The binder covers a surface of NADH-quinone oxidoreductase from Bacteroidota that runs from the face of a β-sheet, across a hydrophobic patch of helix and loop residues, to the extended C-terminal tail. All structures and binding changes described here are computed predictions, not experimental observations.

Target sequence: MDNEALKASLLPLNANLTFEEGGEWVNVFVPYNELKPLLKTLQGEPDLYFNYLFCLTCVDWKTHLTMVYHLTSLKWQHNLVVKAVLNRENPQIETVCDIWKTAEFLEREVYELFGVEFLHHPDLRRLILTDDFKGWPLRKDFEDPVNMIKL

Starting 87-residue minibinder: MSEREEAIRIARELLRELEELFESRGGKPVEADLTVAIFGSRSFAIIVQYPEKVLASDLLLPIAQAVKKRLERETGYLIFVRISPLN

Predicted starting complex, target first:
């Protein structure tokens, strides 16, 4: 499916989608509380069939956080970038590890580094840092001159 | 070589590979800020900061992920990579 056809297929799935221009792939924003139903449909619909999550990350803009999900269909060879804005002060979003198992570890990474809480995650805990570590080291306002080395 | 020195070497290698891949796809070299965050044993984060217009590239994050996975296999470190905007 090309980008124009993909956009047309997405519009009936959620009334609150906003498409971002300028990328090679379709980029779409969805409200964070509507993300999981959209992602389930993207994976389950035969003509969409986004069966592979190949990148899950978070961007800190200081005013807000943006969750970024890179999806592909291995069958249809089409790509999609789904984004959701989170409040920096209490960032919560549903886990998607029940849709793509690979998300389980990636979500723990985002939790540990940015402090995003993934609701209903089966084992949401830090990977590298100890449980008593203070703060979220990849947020833009984090400072640690001993452990962070600017090159 | 210390773990700190190895993390710095690995981070510089990752940045070089991102720049090479970016250039091979017709992109112009763009100066990036590079930070290494070492908060665990045999694990660290590499933070690459680019201007917002460079972050609009859909390929940047997937390429960075692929390079870090290769470097993890080669070095045995657990490596996290973050691409974020410059301030």
């Amino acid at each position: 499916m090309d980008n124009e056809a993909l956009k047309a297929s997405l519009l009936p799935l959620n009334a609150n989608l906003t498409f971002e221009e300028g990328g090679e792939w379709v980029n779409v924003f969805v409200p964070y509380n509507e993300l999981k139903p959209l992602l389930k449909t993207l994976q389950g619909e035969p003509d969409l069939y986004f069966n592979y999550l190949f990148c899950l990350t978070c961007v800190d803009w200081k005013t807000h956080l943006t969750m970024v999900y890179h999806l592909t269909s291995l069958k249809w060879q089409h790509n999609l970038v789904v984004k959701a804005v989170l409040n920096r002060e209490n960032p919560q979003i549903e886990t998607v590890c029940d849709i793509w198992k690979t998300a389980e570890f990636l979500e723990r990474e985002v939790y540990e580094l940015f402090g995003v809480e993934f609701l209903h995650h089966p084992d949401l805990r830090r990977l590298i840092l100890t449980d008593d570590f203070k703060g979220w080291p990849l947020r833009k306002d984090f400072e640690d001159p001993v452990n962070m080395i600017k090159l | 070589m210390s773990e700190r020195e190895e993390a710095i070497r690995i981070a510089r290698e990752l940045l070089r590979e991102l720049e090479e891949l970016f250039e091979s796809r017709g992109g112009k070299p763009v100066e990036a800020d590079l930070t290494v965050a070492i908060f665990g044993s045999r694990s660290f984060a590499i933070i690459v900061q680019y201007p917002e217009k460079v972050l609009a590239s859909d390929l940047l994050l997937p390429i960075a992920q692929a390079v870090k996975k290769r470097l993890e296999r080669e070095t045995g470190y657990l490596i996290f990579v973050r691409i974020s905007p410059l301030n």

The binder's strand 1 pairs with the target's tail, helix 3 lies against the target's sheet, and strand 3 reaches the patch between them. This design is the initial running best.

The first candidate is L34E+F39A+D58E. Binder L34 pairs with target L151, F39 nestles among target L129, F133, P137 and F142, and D58 hydrogen-bonds to target N27 and the E24 and W25 backbone. The modeled complex suggests that these edits greatly loosen binding. E34 keeps its pairing, but A39 reaches only target I128, and E58 loses the bonds to target W25 and N27. Lost aromatic burial and an overlong acid are both plausible causes.

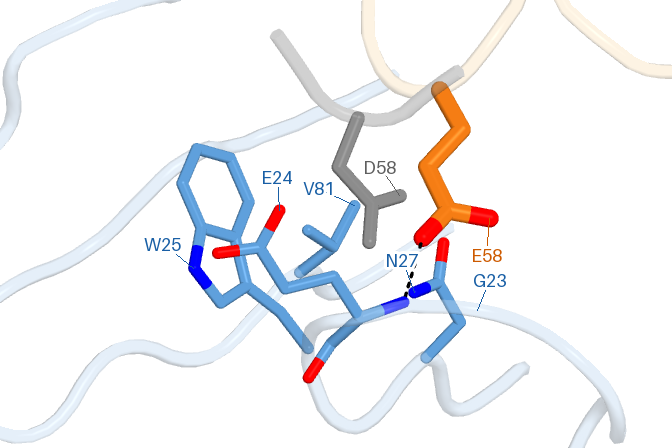
D58E beside target G23, E24, W25 and N27, with the old side chain gray, the new one orange and target residues blue. These views use one predicted model apiece and draw its polar contacts as dashes; the text follows the consensus of the predictions, so the two can differ.

In A37L+A56K+P62A, strand 1's A37 touches target M148, helix 2's A56 grazes target G23, and helix 3's P62 meets target W25, F54 and H70. With these edits, the predicted interaction is reinforced, and the candidate becomes the running best. L37 adds target P137, F142 and N147, K56 stays peripheral, and A62 retains target W25. Binder R25 also gains a salt bridge to target E24. Leucine may fill a hydrophobic hollow, though its contribution is not isolated.

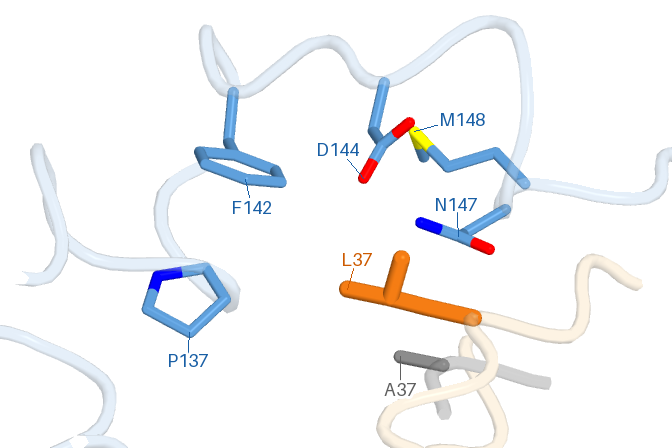
A37L among target P137, F142, N147 and M148.

L59V shortens a helix 3 side chain resting on target W25. Its computed effect on binding is about neutral, so the running best stands. Valine still meets target W25 and also touches E24, suggesting that a smaller aliphatic group covers the indole adequately.

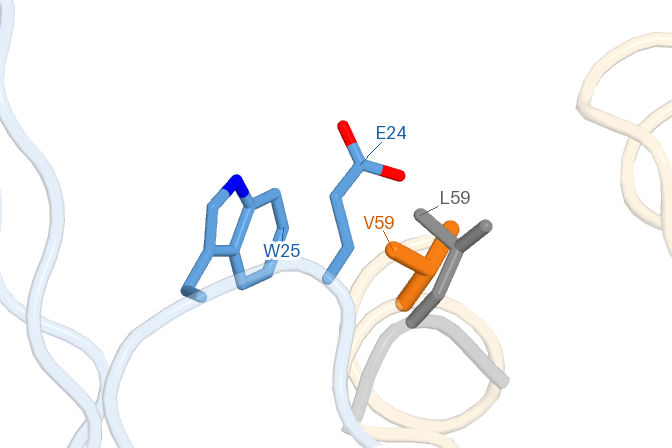
L59V beside target E24 and W25.

L34M+I38L+Q49M changes binder L34 and I38, whose backbones pair with target L151 and N147, and strand 2's Q49, which skims target K140. This variant is predicted to bind about as well as the running best and is set aside. Both pairings persist, and M49 has no lasting contact. Backbone hydrogen bonds depend little on side-chain identity, which probably explains the tolerance.

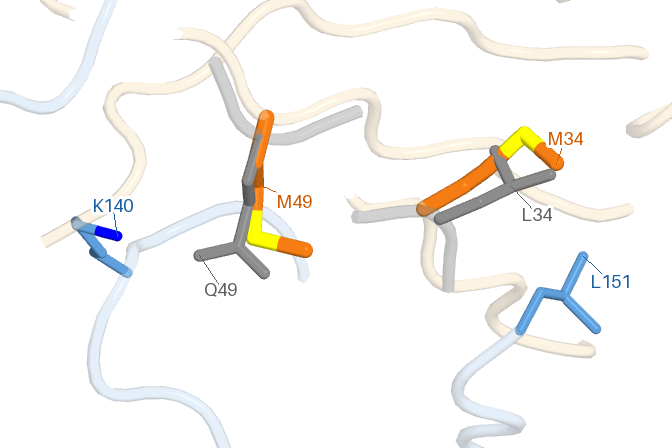
L34M and Q49M with target K140 and L151.

L34Y+F80E+R82W alters binder L34, beside target L151, and two strand 3 residues. F80 lies against target E109, L113 and I128, while R82 touches target F114 and hydrogen-bonds to the L138 and R139 backbone. If these edits are applied, binding is expected to go down, so they are dropped. Y34 keeps its pairing, E80 brings negative charge near target E109, and W82 trades the hydrogen bonds for nonpolar contacts. Either strand 3 change could contribute, as could the loss of binder R25's salt bridge.

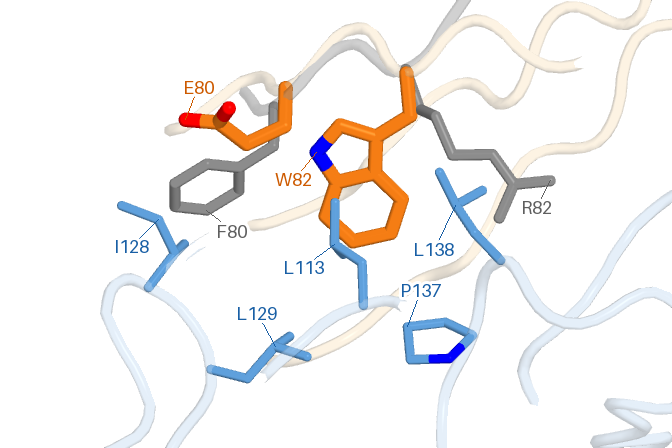
R82W and F80E near target L113, I128, P137 and L138, with the old binder laid onto the new pose.

L61F replaces a helix 3 leucine touching target V68 and H70. In this variant, modeled recognition of the target improves, making it the running best. The ring now lies against target T57 and V59. As the only edit, it earns the credit, probably because a broad aromatic face covers this stretch of sheet better than leucine does.

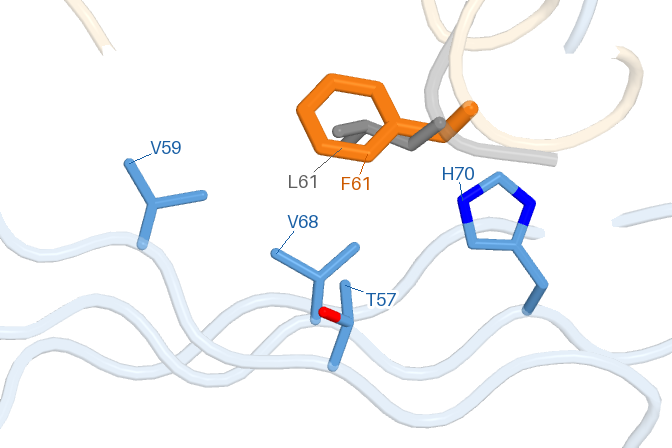
L61F with target T57, V59, V68 and H70.

In I38L+L59V+N87D, binder I38 contacts target N147 and I149, L59 rests on target W25, and the terminal N87 brushes target K62 and K140. The modeled complex suggests tighter binding, and all three edits carry forward. Binder L38 and V59 keep the same partners, while D87 forms a salt bridge with target K140. That charge pair is the likeliest reason, since the other two edits appear earlier in neutral candidates, but it is not tested alone.

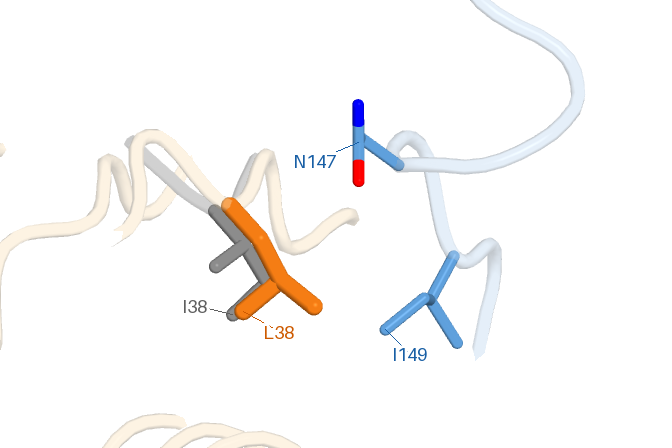
I38L beside target N147 and I149.

I8V trims a helix 1 residue lying against target I149 and L151. The predicted interaction is essentially undisturbed, and the edit is not kept. Valine reaches the same tail residues, so the extra carbon of isoleucine seems dispensable.

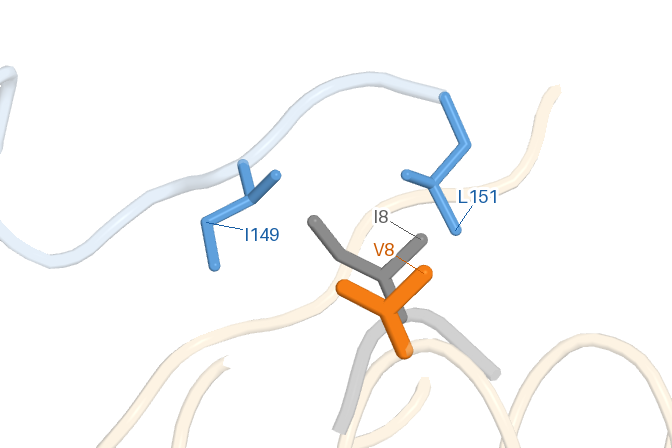
I8V beside target I149 and L151.

In A45V+A62V+F80D, strand 2's A45 grazes target L138, A62 now touches target W25 and F54, and F80 covers target E109, L113 and I128. The computed effect is unfavorable for binding, and the running best stands. Both valines add contact, but D80 gives up the ring's packing and sits near the like charge of target E109. Binder L37 also loses target F142 and M148. These losses may outweigh what the valines gain.

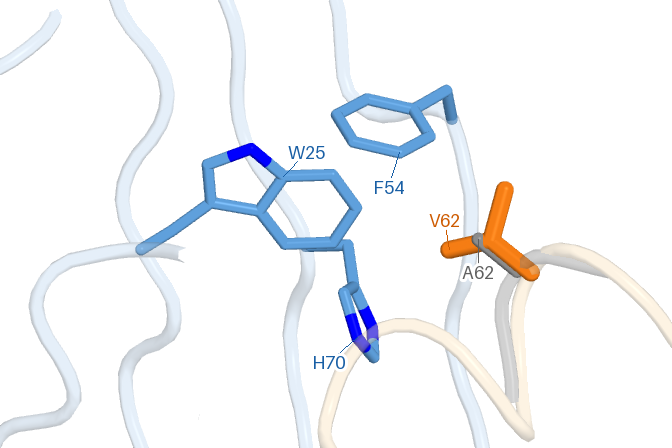
A62V with target W25, F54 and H70.

A11G+L37Y+D58L changes helix 1's A11, at the fringe of target L151, along with L37, beside target P137 and F142, and D58, hydrogen-bonded to target E24, W25 and N27. This variant is a weaker predicted binder than the running best and is discarded. G11 loses touch with the target, and Y37 adds a hydrogen bond to target D144. L58 cannot reproduce aspartate's side-chain bonds, a likely cost, though glycine may also destabilize helix 1.

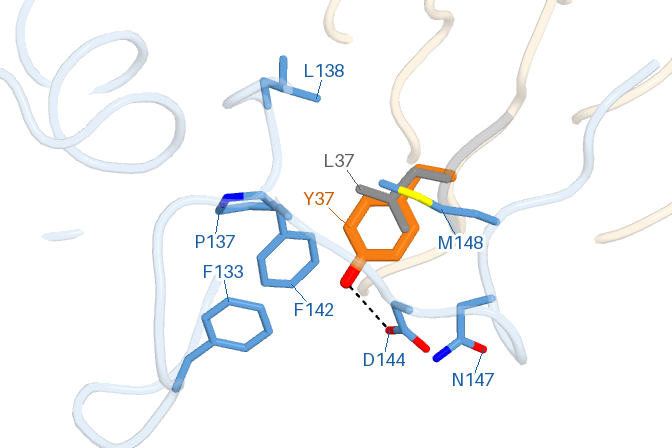
L37Y among target P137, F142, D144, N147 and M148.

L38I+K56A+A62P restores three starting residues. Binder L38 pairs with target N147, K56 skirts the target's E20 to G23 loop, and A62 meets target W25 and F54. With these edits applied, binding is expected to stay roughly flat, so the running best is retained. I38 keeps the pairing, A56 remains marginal, and P62 adds target C55 and H70. This indirectly points to A37L as the useful part of A37L+A56K+P62A.

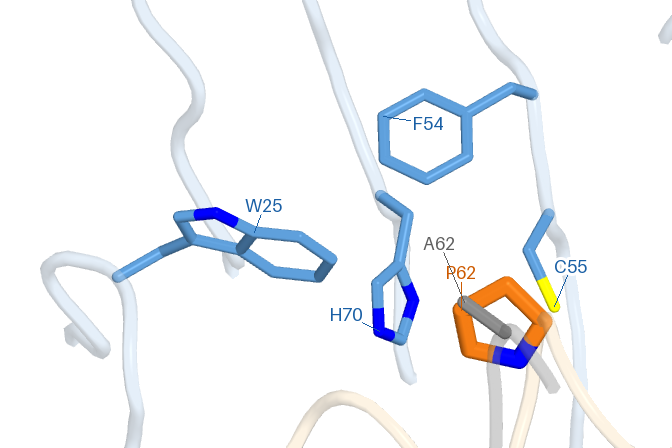
A62P with target W25, F54, C55 and H70.

L55A+V59E+P85I edits residues that touch tryptophans. Binder L55 and P85, in helix 2 and strand 3, contact target W61, and binder V59 contacts target W25. Predicted recognition is far poorer than in the running best, which stays. A55 loses contact, E59 leaves target W25 and lies near the acidic E24, and I85 keeps target W61 but loses a backbone hydrogen bond to K140. Binder R25's salt bridge also disappears. Uncovered indoles and charge repulsion probably combine.

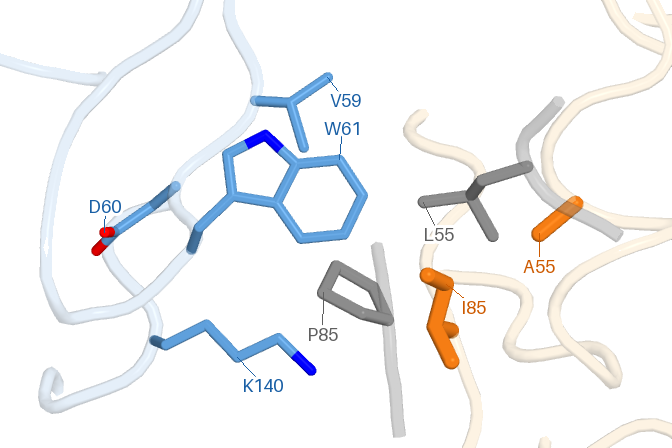
P85I and L55A with target V59, D60, W61 and K140.

E6Q removes a charge from a helix 1 position with no persistent target contact. The modeled complex suggests essentially unchanged binding, and the edit is left behind. Glutamine also stays clear of the target, which presumably explains the indifference.

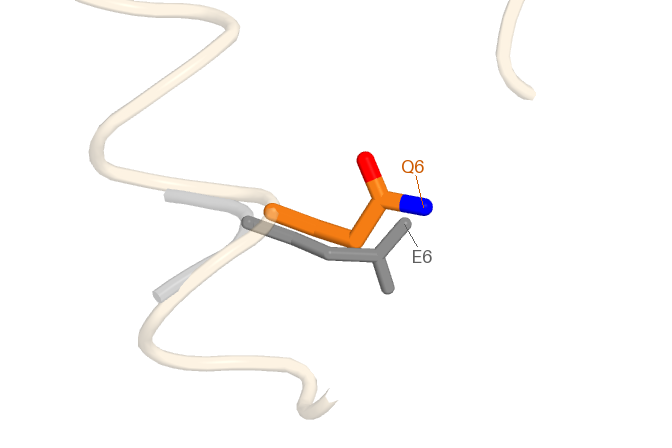
E6Q, with no target residue close enough to be drawn.

In V59L+F61Y+F80M, binder V59 touches target W25, F61 lies over target T57, V59 and H70, and binder F80 meets target E109, L113 and I128. These edits undermine the predicted interaction and are not adopted. Each new side chain keeps the same partners, so the contacts do not explain the result. Because leucine and valine perform alike at binder position 59, suspicion falls on the added hydroxyl at 61 or the lost ring at 80.

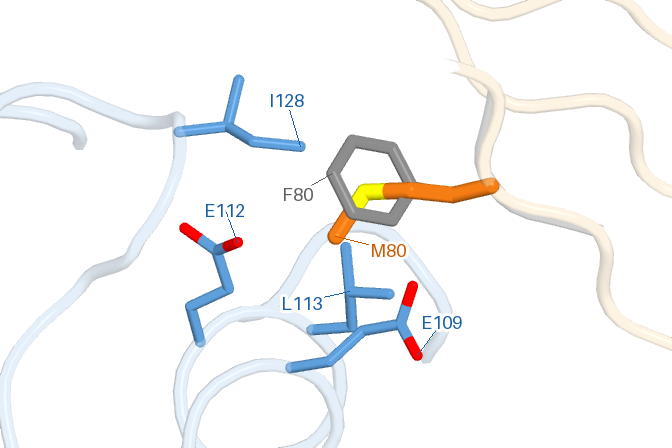
F80M with target E109, E112, L113 and I128.

L34I+Q65N+F80E changes binder L34, paired with target L151, helix 3's Q65, which brushes target C55, and F80, over target E109, L113 and I128. The computed effect is roughly neutral, leaving the running best in place. I34 keeps its pairing, and N65 touches target C55 and hydrogen-bonds to the F54 backbone. E80 retains the ring's partners despite the like charge of target E109. The new bond may offset a cost, or glutamate may be tolerable when it stays packed.

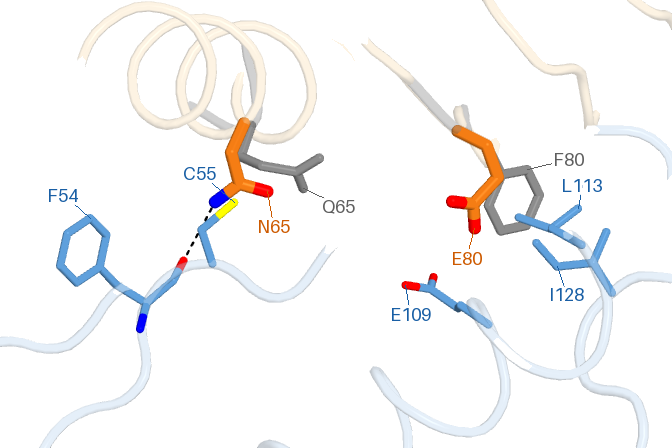
F80E and Q65N with target F54, C55, E109, L113 and I128.

In A45F+V59Q+D87I, binder A45 lightly touches target L138, binder V59 rests on target W25, and D87 forms the salt bridge with target K140. This variant is predicted to be a much weaker binder and is dropped. F45 reaches target L113 and L129, while binder F39 loses target L113 and P137. Q59 leaves target W25, I87 offers only nonpolar contact, and binder R25 loses its salt bridge too. Crowding, an exposed indole and missing charge pairs could all contribute.

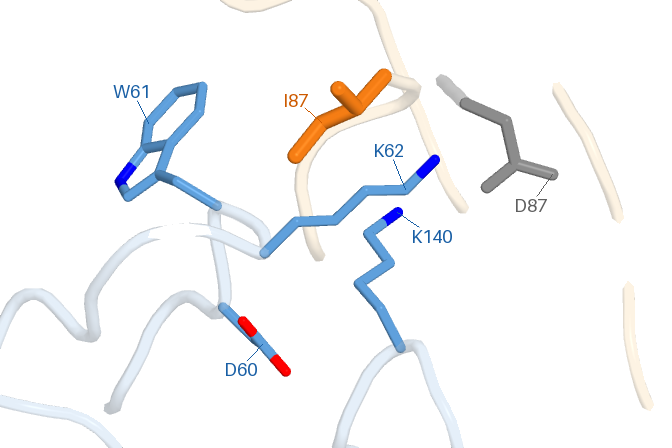
D87I with target D60, W61, K62 and K140.

The overall best design carries A37L+I38L+A56K+L59V+L61F+P62A+N87D. It is predicted to bind far better than the start, and its interface is modeled with confidence.

Final sequence: MSEREEAIRIARELLRELEELFESRGGKPVEADLTVLLFGSRSFAIIVQYPEKVLKSDVLFAIAQAVKKRLERETGYLIFVRISPLD

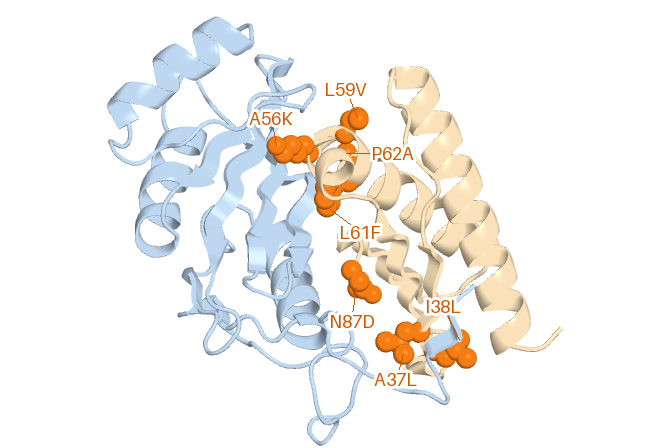
The whole final complex, with the target pale blue, the binder pale orange and side chains that differ from the start as orange spheres.

The predictions favor a binder that pairs the backbone of positions 34, 36 and 38 with the target's tail, then sets leucine at 37 and phenylalanine at 39 against the patch around target P137. On the sheet they favor phenylalanine at binder position 61, the only gain isolated by a single edit. The other preferences are mostly inferred from combined edits: leucine or valine at 59 against target W25, binder L55 and P85 against target W61, aspartate at 58 to hydrogen-bond with target E24, W25 and N27, and salt bridges from binder R25 and D87 to target E24 and K140. Phenylalanine at 80 and arginine at 82 are the best-supported choices near target E109.

Binder positions 6, 8, 34, 38, 49, 56 and 62 appear to tolerate modest changes. The predictions argue against shrinking binder residues 39 or 55, replacing aspartate 58, or putting a polar side chain at 59, and they call for caution with bulk at 45 or an acid at 80.